The target was a MATH domain-containing protein from the grass subfamily Panicoideae, possibly represented by just one domain.

Target sequence: MPSVSAPTLLPFGRLAPGALSGSATRARQATGTHLHRIDGYSLVDGTVAAGTAIRSSRFHVGGHQWELLYYPNGVNHIHRGFVSVDLALAAGAGAGATASYRVSILDYAGNPVHSRIVGPLAFDRHGSRWNGVEELVATEELIKTAPFLIKDDRLNVRCDVAVLVMETKPRNRWFMQLDRAINGFR

Starting binder, a 119-residue nanobody: QVQLVESGGGLVQAGGSLRLSCAASGYTSSIDAMGWYRQAPGKERELVAGIDTRTGDAYYADSVKGRFTISRDNAKNTVYLQMNSLKPEDTAVYYCAATTKGKVSIMYWGQGTQVTVSS

Predicted complex (target, then binder):
């Protein structure tokens, strides 16, 4: 028996009933800002080991929960003597996320002083990928800005997150618009 | 209360230099640091350089290291920002700032001086 030929491209008006389907995907950014204040900063400055994190509460952006990690003396021994930060996708079911973020150490008036933009990056919930900043600021440089940053023994950290949100839906209205444009829908 | 008065801004061609001054008056004995912030249109105000009045330690933002120098005249309660090798991206309103010692800290601001660097 001969093989079946590849499908022929038919005009929309000649498709069998139910042979046409459609979908539309909308991409947008969901944004959020989290402020993380560390009180009693002098008690952790100079006393924590590399790899020790101060964790924020979880916060919601783009259908995901996030956690900011602040490492006063580096994420590991290689980065000792630096502040490290990481943004983590909190544990839970399902898919990862694509996001960008900006982390900033703020002065007392709320202005960013030590700041870094990261991404866009893929985040997974198993934490298998490091998406952080190993060397946001040297601790020596942080000390030089301390009169602007550390009042009442508190340090303020700001995280701004932009999450890519993609939603795909069946799209009957799209078919009507396209059909009108092509066929002069009546 | 602390008052800050800036001077020295202006228009300069790229590669040129300017020197900003900020004189502090009033209750200046409470000041523990002074510095310079800048704000370009549509951007956030950023700390450019700072100096601890107790230790003399100076801070510089990465974007200006090697080009800008902050200094202080303790007798006059005045800080200076020497800006060399200016670039168009240095165009901004420059604000003097002072911080005070204590549990309830207040950041004082000057009114700002425009620096415009043309290519």
């Amino acid at each position: 028996m001969p093989s079946v030929s590849a499908p022929t491209l038919l005009p929309f008006g000649r498709l069998a009933p139910g042979a046409l389907s459609g979908s539309a995907t909308r991409a947008r950014q969901a944004t959020g800002t989290h402020l993380h204040r560390i009180d009693g900063y002098s008690l952790v400055d100079g006393t924590v080991a590399a790899g020790t994190a101060i964790r924020s509460s979880r916060f919601h952006v783009g259908g995901h929960q996030w956690e900011l990690l602040y490492y006063p003396n580096g994420v590991n021994h290689i980065h000792r003597g630096f502040v490290s930060v990481d943004l983590a996708l909190a544990a839970g079911a399902g898919a990862g996320a694509t996001a960008s973020y900006r982390v900033s150490i703020l002065d007392y008036a709320g202005n960013p002083v030590h700041s870094r933009i990261v991404g866009p990056l893929a985040f997974d919930r198993h934490g298998s990928r490091w998406n952080g900043v190993e060397e946001l600021v040297a601790t020596e440089e942080l000390i030089k800005t301390a009169p602007f940053l550390i009042k009442d023994d508190r340090l303020n950290v700001r995280c701004d997150v932009a999450v890519l949100v993609m939603e795909t839906k069946p799209r009957n209205r799209w078919f009507m618009q396209l059909d009108r444009a092509i066929n002069g829908f009546r | 209360q602390v008052q800050l008065v800036e001077s020295g801004g202006g228009l300069v061609q790229a590669g040129g230099s300017l020197r900003l001054s900020c004189a502090a008056s009033g209750y200046t004995s409470s000041i523990d640091a002074m510095g310079w912030y800048r704000q370009a249109p549509g951007k956030e105000r950023e700390l450019v350089a700072g100096i601890d009045t107790r230790t003399g330690d100076a801070y510089y933002a990465d974007s200006v290291k090697g080009r800008f120098t902050i200094s202080r005249d303790n007798a006059k309660n005045t800080v200076y920002l020497q800006m060399n090798s200016l670039k168009p991206e240095d165009t901004a309103v420059y604000y003097c700032a002072a911080t005070t010692k204590g549990k309830v800290s207040i950041m004082y601001w000057g009114q700002g001086t425009q620096v415009t660097v043309s290519s």

The target site combined a hydrophobic patch on a helix, P147 and F148, with loops carrying D107, Y108, K151 and D152. The nanobody surrounded target F148 with A33 from CDR1, T99 from CDR3, and Y37 and L47 from its framework. Numbering runs sequentially along each chain and follows no antibody scheme.

All structures and binding effects described here were predicted by computation, and none was measured. Each step mutated the best design so far, called the baseline. Residues belong to the binder unless marked as the target's.

## Step 1: G35->L + A58->P

G35 in CDR1 grazed target F148, and A58 in CDR2 grazed target K144. What the pair of mutations produced was far weaker predicted binding, and it was dropped. No reliable complex emerged. Leucine may have crowded target F148, or proline may have distorted the CDR2 backbone.

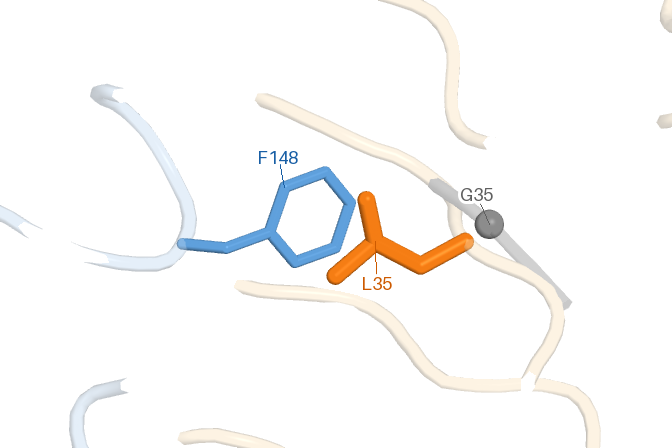
G35->L is overlaid on the baseline pose near target F148, with the old side chain gray, the new one orange and target residues blue. In every panel, a dashed line is a polar contact in that particular model; the text follows the consensus of the predictions, so the two can differ.

## Step 2: D32->K + T99->V

D32 in CDR1 formed a salt bridge with target K151, while T99 rested on target F148. For these mutations, the computed binding verdict was unfavorable, and the baseline stood.

K32 lay against target P147, and V99 against target Y108 and F148. M107 also reached target F148, and a backbone hydrogen bond to target K151 shifted from T100 to S105. The added packing perhaps failed to offset a positive charge near the target lysine or the loss of threonine's hydroxyl.

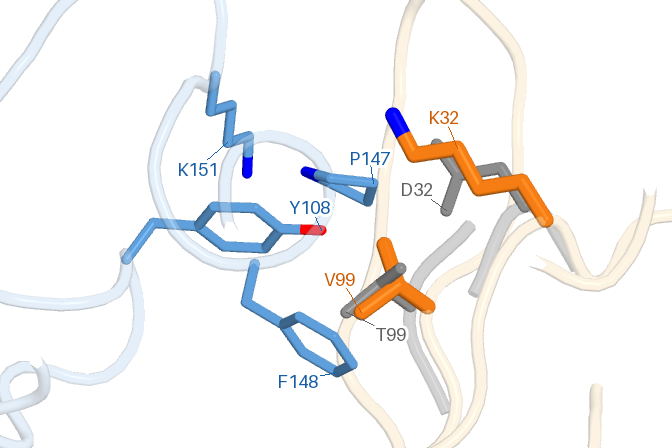
T99->V and D32->K appear with target Y108, P147, F148 and K151.

## Step 3: M34->Y + G35->F

Both CDR1 residues had only glancing contact with target F148. The binder carrying the two aromatics was predicted to underperform the baseline badly and was set aside. It had no dependable pose. As in step 1, a large side chain at position 35 may have filled space the target needed.

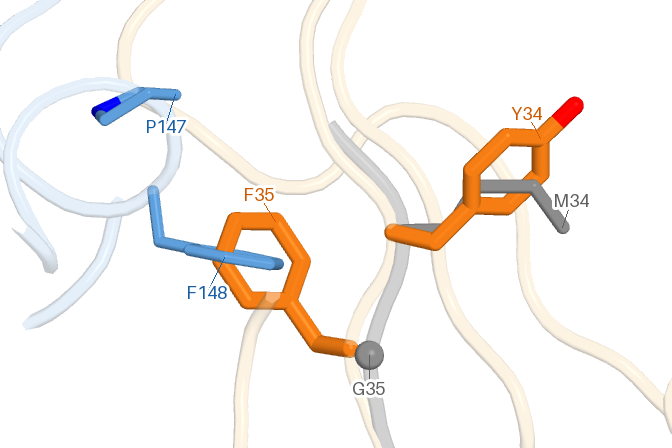
G35->F and M34->Y are overlaid on the baseline pose near target P147 and F148.

## Step 4: V104->G + I106->T + M107->R

In CDR3, V104 brushed target D152, I106 had no consistent partner, and M107 leaned on target D107. Modelled binding after these mutations was much weaker, and none was kept. The binder could not be placed with confidence, so contacts offered no explanation, although arginine might have seemed a natural partner for the target aspartate.

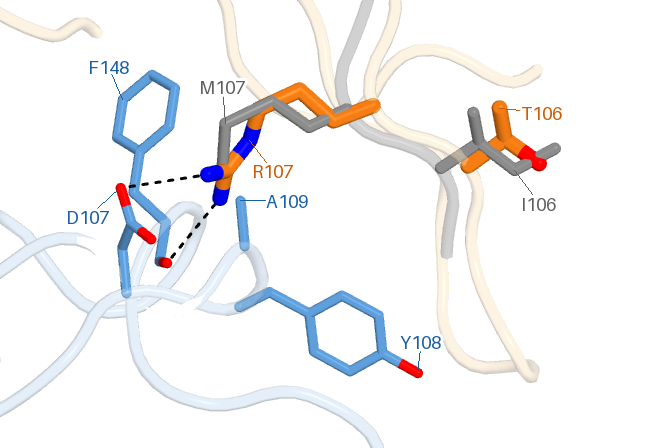
M107->R and I106->T appear with target D107, Y108, A109 and F148.

## Step 5: M34->F

M34 made marginal contact with target F148. The M34->F variant was expected to bind more avidly than the baseline, and replaced it.

F34 itself still hardly reached target F148, but M107 now settled against that ring, suggesting an indirect effect on how the loops sat. The salt bridge from D32 to target K151 disappeared, so it was apparently dispensable.

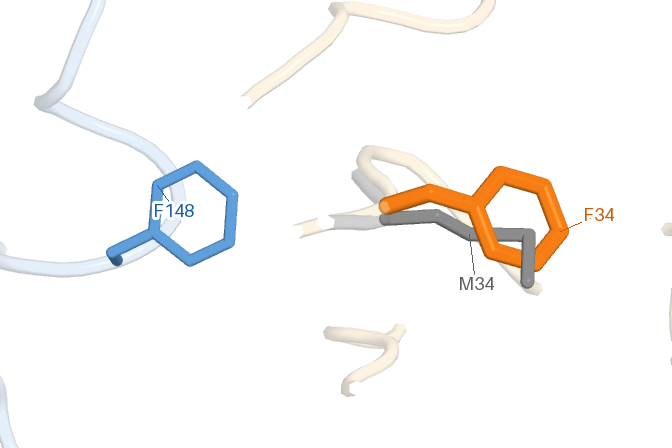
M34->F appears beside target F148.

## Step 6: D32->F + S105->D

D32 now only skimmed target P147, and S105 in CDR3 sat against target Y108 and K151. These mutations produced weaker predicted binding and were discarded.

F32 packed against target P147, and V104 gained a backbone hydrogen bond to target K151. D105 also touched that lysine but lay close to target D152, where repulsion between the carboxylates may have outweighed the gains.

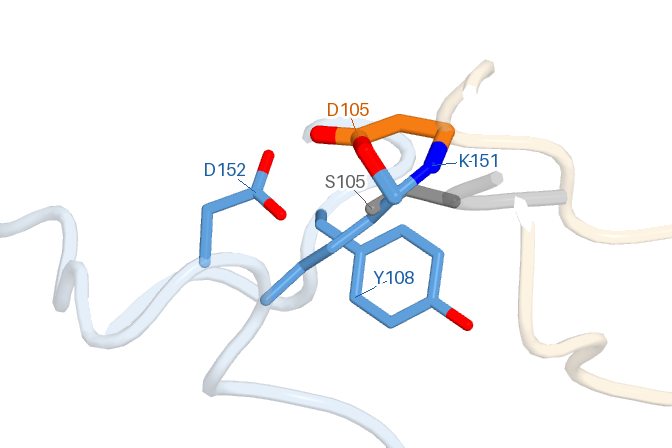
S105->D appears with target Y108, K151 and D152.

## Step 7: F34->M + I106->P + M107->I

F34 lightly touched target F148, I106 grazed target Y108, and M107 spanned target D107, Y108, A109 and F148. The computed verdict on binding was favorable. This became the baseline, with the original methionine back at position 34.

M34 and P106 remained peripheral, and I107 held target D107, Y108 and A109 while giving up target F148. The G102 backbone and S105 gained hydrogen bonds to target K151. Proline and branched isoleucine both restrict backbone motion and may have steadied CDR3, though their effects were not separated.

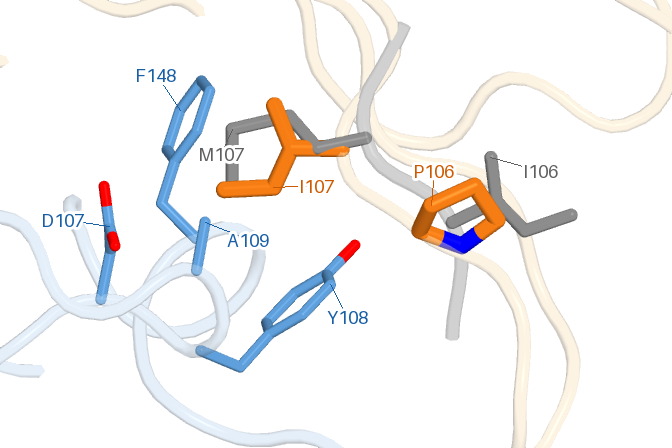
M107->I and I106->P appear with target D107, Y108, A109 and F148.

## Step 8: A97->Y + T99->F + K103->Q

Within CDR3, A97 just reached target F148, T99 nestled among target Y108, P147 and F148, and K103 lay against target D152. Predicted binding afterward was far weaker, leaving the baseline unchanged. No trustworthy pose was found. Two new rings plausibly overfilled the space around target F148.

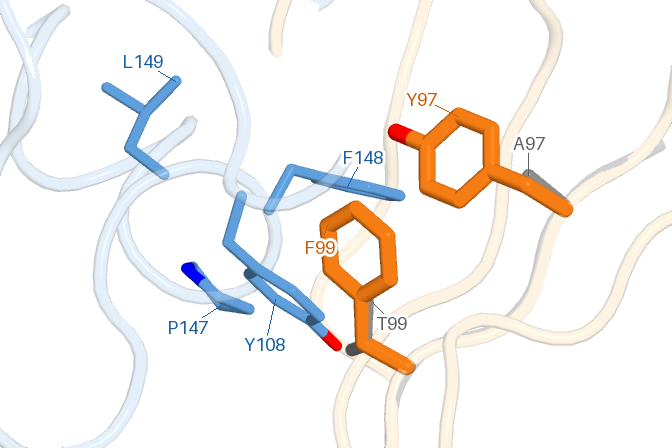
T99->F and A97->Y are overlaid on the baseline pose near target Y108, P147, F148 and L149.

## Step 9: A58->T + K103->P + P106->D

A58 and P106 brushed target K144 and Y108, respectively, while K103 contacted target D152. This binder fell far short of the baseline in modelled binding and was not retained.

T58 stayed marginal, and P103 lost steady contact. D106 and S105 made backbone hydrogen bonds to target Y108 and K151, respectively, but the earlier bonds from T100, G102 and S105 to that lysine were gone. Moving the proline probably reshaped CDR3.

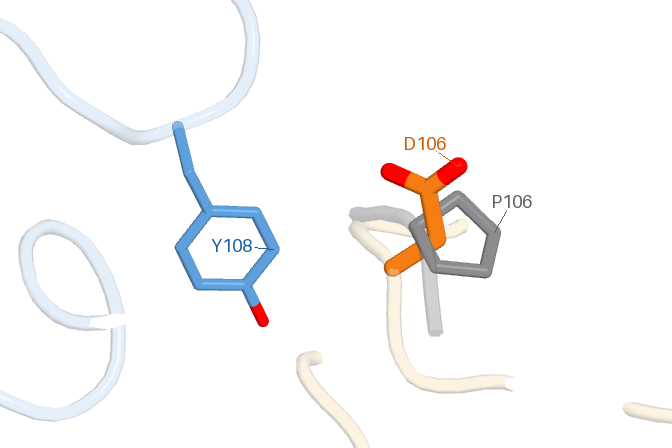
P106->D appears beside target Y108.

## Step 10: D32->N + T99->V + S105->R

D32 grazed target P147, T99 contacted target Y108, P147 and F148, and S105 hydrogen-bonded to target K151. The variant was expected to bind much less avidly than the baseline and was dropped.

V99 kept the same partners, but N32 and R105 had no stable ones. T100 lost its bond to target K151, and I107 left target D107 and A109. A long cation beside the target lysine may have displaced the loop.

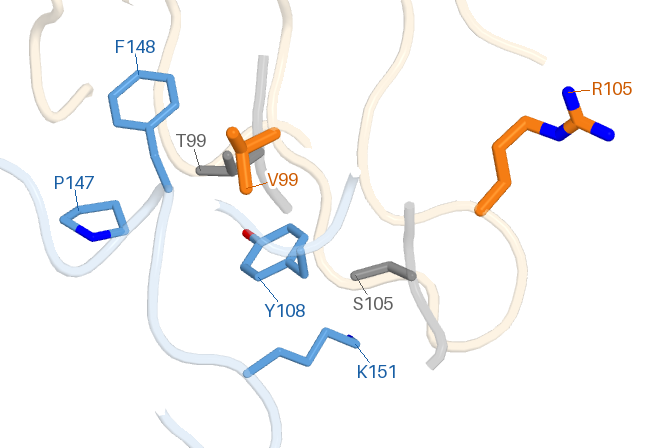
T99->V and S105->R appear with target Y108, P147, F148 and K151.

## Step 11: G35->P + A58->N + S105->V

G35 and A58 lay at the fringes of target F148 and K144, respectively, and S105 bonded to target K151. What these mutations produced was a large loss in predicted binding, so the baseline stood. With no reliable pose, the cause was uncertain, but proline could have disturbed the fold, and valine lacks serine's hydrogen-bonding hydroxyl.

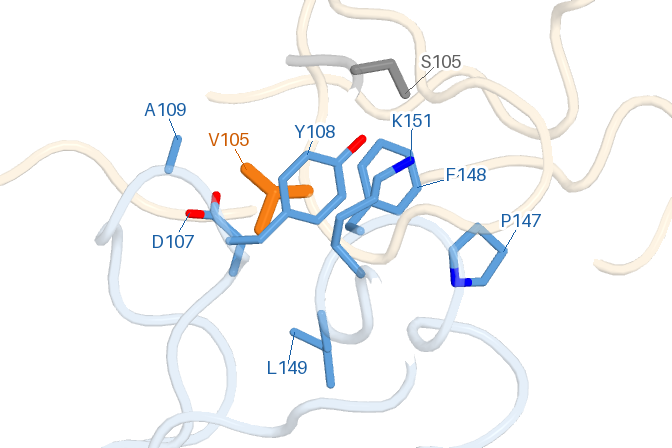
S105->V is overlaid on the baseline pose near target residues including Y108, F148 and K151.

## Step 12: D52->N + G102->I + S105->N

D52 in CDR2 skimmed target P147, while the G102 backbone and S105 both bonded to target K151. The modelled binding verdict was unfavorable, and the mutations were left behind.

N52 remained peripheral and I102 lost contact. Target K151 bonded to the K103 and N105 backbones and released T100. Glycine's flexibility may have allowed a turn that isoleucine could not adopt.

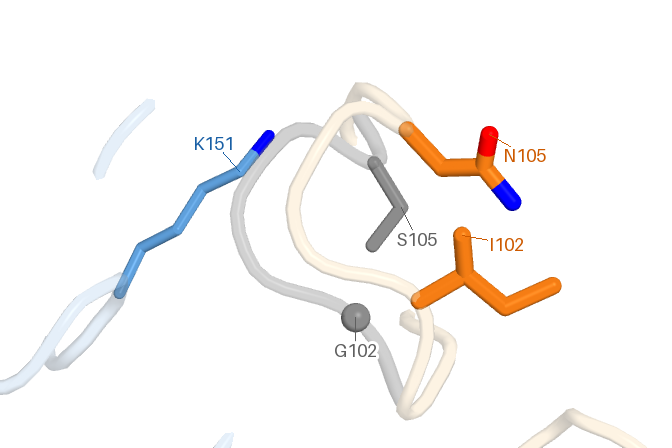
S105->N and G102->I appear with target K151.

## Step 13: D32->E + D52->N + Y59->D

D32 and D52 scarcely touched target P147, whereas Y59 in CDR2 lay across target H114, K144 and T145. The resulting binder was predicted to underperform the baseline by a wide margin and was discarded. No credible complex formed in the model. Exchanging a broad ring for a short acid may have removed important packing, though that mutation was not tested alone.

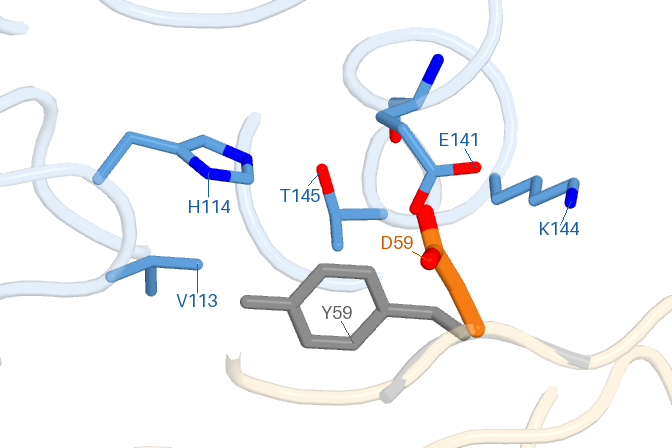
Y59->D is overlaid on the baseline pose near target V113, H114, E141, K144 and T145.

## Step 14: D52->T + V104->G

D52 had faint contact with target P147, as did V104 with target K151. Computed binding after the two mutations was stronger, and both entered the baseline.

T52 only brushed target K144 and P147, while G104 made a backbone hydrogen bond to target D152. Glycine may have let the loop approach more closely, although T52 could also have contributed. V104->G had been part of the loss in step 4, so its value probably depended on its neighbors.

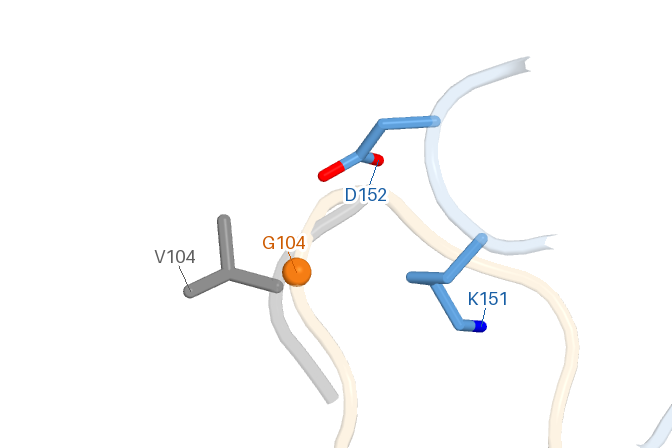
V104->G appears with target K151 and D152.

## Step 15: D57->I + A58->G + I107->R

D57 and A58 in CDR2 grazed target K144, and I107 rested on target D107, Y108 and A109. This variant was expected to bind far less avidly than the baseline and was set aside. As in step 4, a design with R107 had no dependable pose, hinting that a long, charged side chain fitted poorly there. The CDR2 mutations may also have hurt.

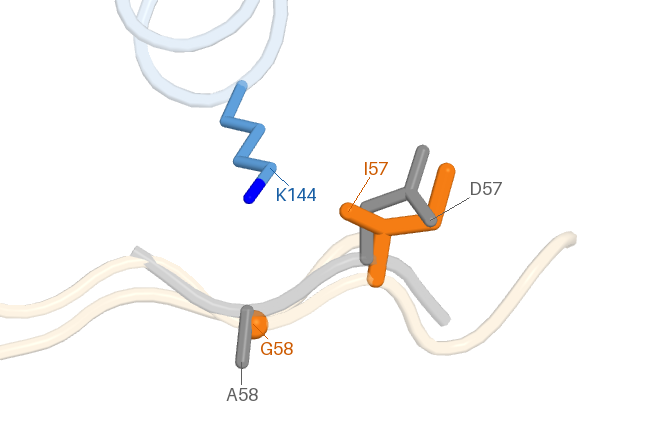
D57->I and A58->G are overlaid on the baseline pose near target K144.

## Step 16: T99->Y + G104->D + S105->E

T99 sat among target Y108, P147 and F148, while G104 and S105 hydrogen-bonded to target D152 and K151, respectively. These mutations produced much weaker predicted binding and were not kept. The pose was unresolved, but crowding at position 99 and two new acids near target D152 were plausible causes.

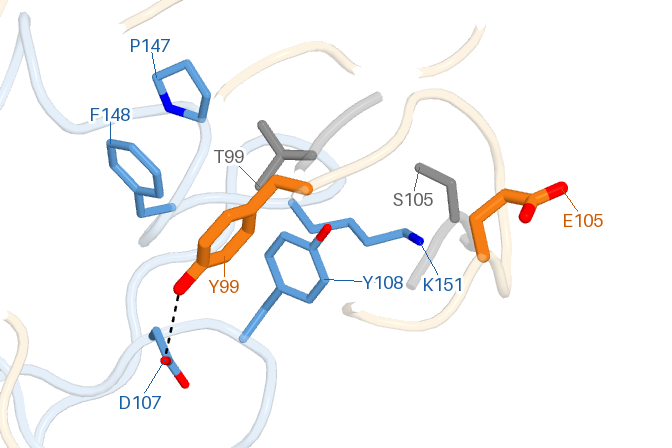
T99->Y and S105->E appear with target D107, Y108, P147, F148 and K151.

## Final design

The best design came from step 14 and carried D52->T + V104->G + I106->P + M107->I. Its predicted binding was far better than the starting nanobody's, with a confidently modelled interface.

Final sequence: QVQLVESGGGLVQAGGSLRLSCAASGYTSSIDAMGWYRQAPGKERELVAGITTRTGDAYYADSVKGRFTISRDNAKNTVYLQMNSLKPEDTAVYYCAATTKGKGSPIYWGQGTQVTVSS

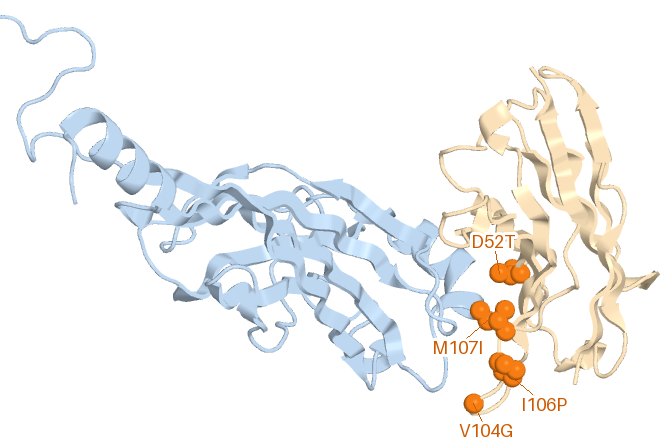
The final complex shows the target in pale blue and the binder in pale orange, with side chains that differ from the start as orange spheres.

## What the target wanted

The predictions favored nonpolar packing around target F148, supplied by compact A33 and T99 and larger Y37 and L47, with aromatic Y59 against target H114 and T145. In the framework, Y37 also hydrogen-bonded to target D107, E44 formed salt bridges with target R102 and R158, and R45 touched target N111. These framework positions and A33 were never varied.

In CDR3, the predictions favored a loop that offered its backbone to the target, with T100 and G102 bonding to target K151 and G104 to target D152. The preferred combination had glycines at 102 and 104, a small hydroxyl at 105 for target K151, proline at 106, and hydrophobic isoleucine at 107 against target D107, Y108 and A109.

They disfavored replacing G35, Y59 or S105, adding rings at 97 and 99, placing acids near target D152, and putting arginine at 107. All of those warnings came from combined mutations, so the blame on any single residue remained an inference.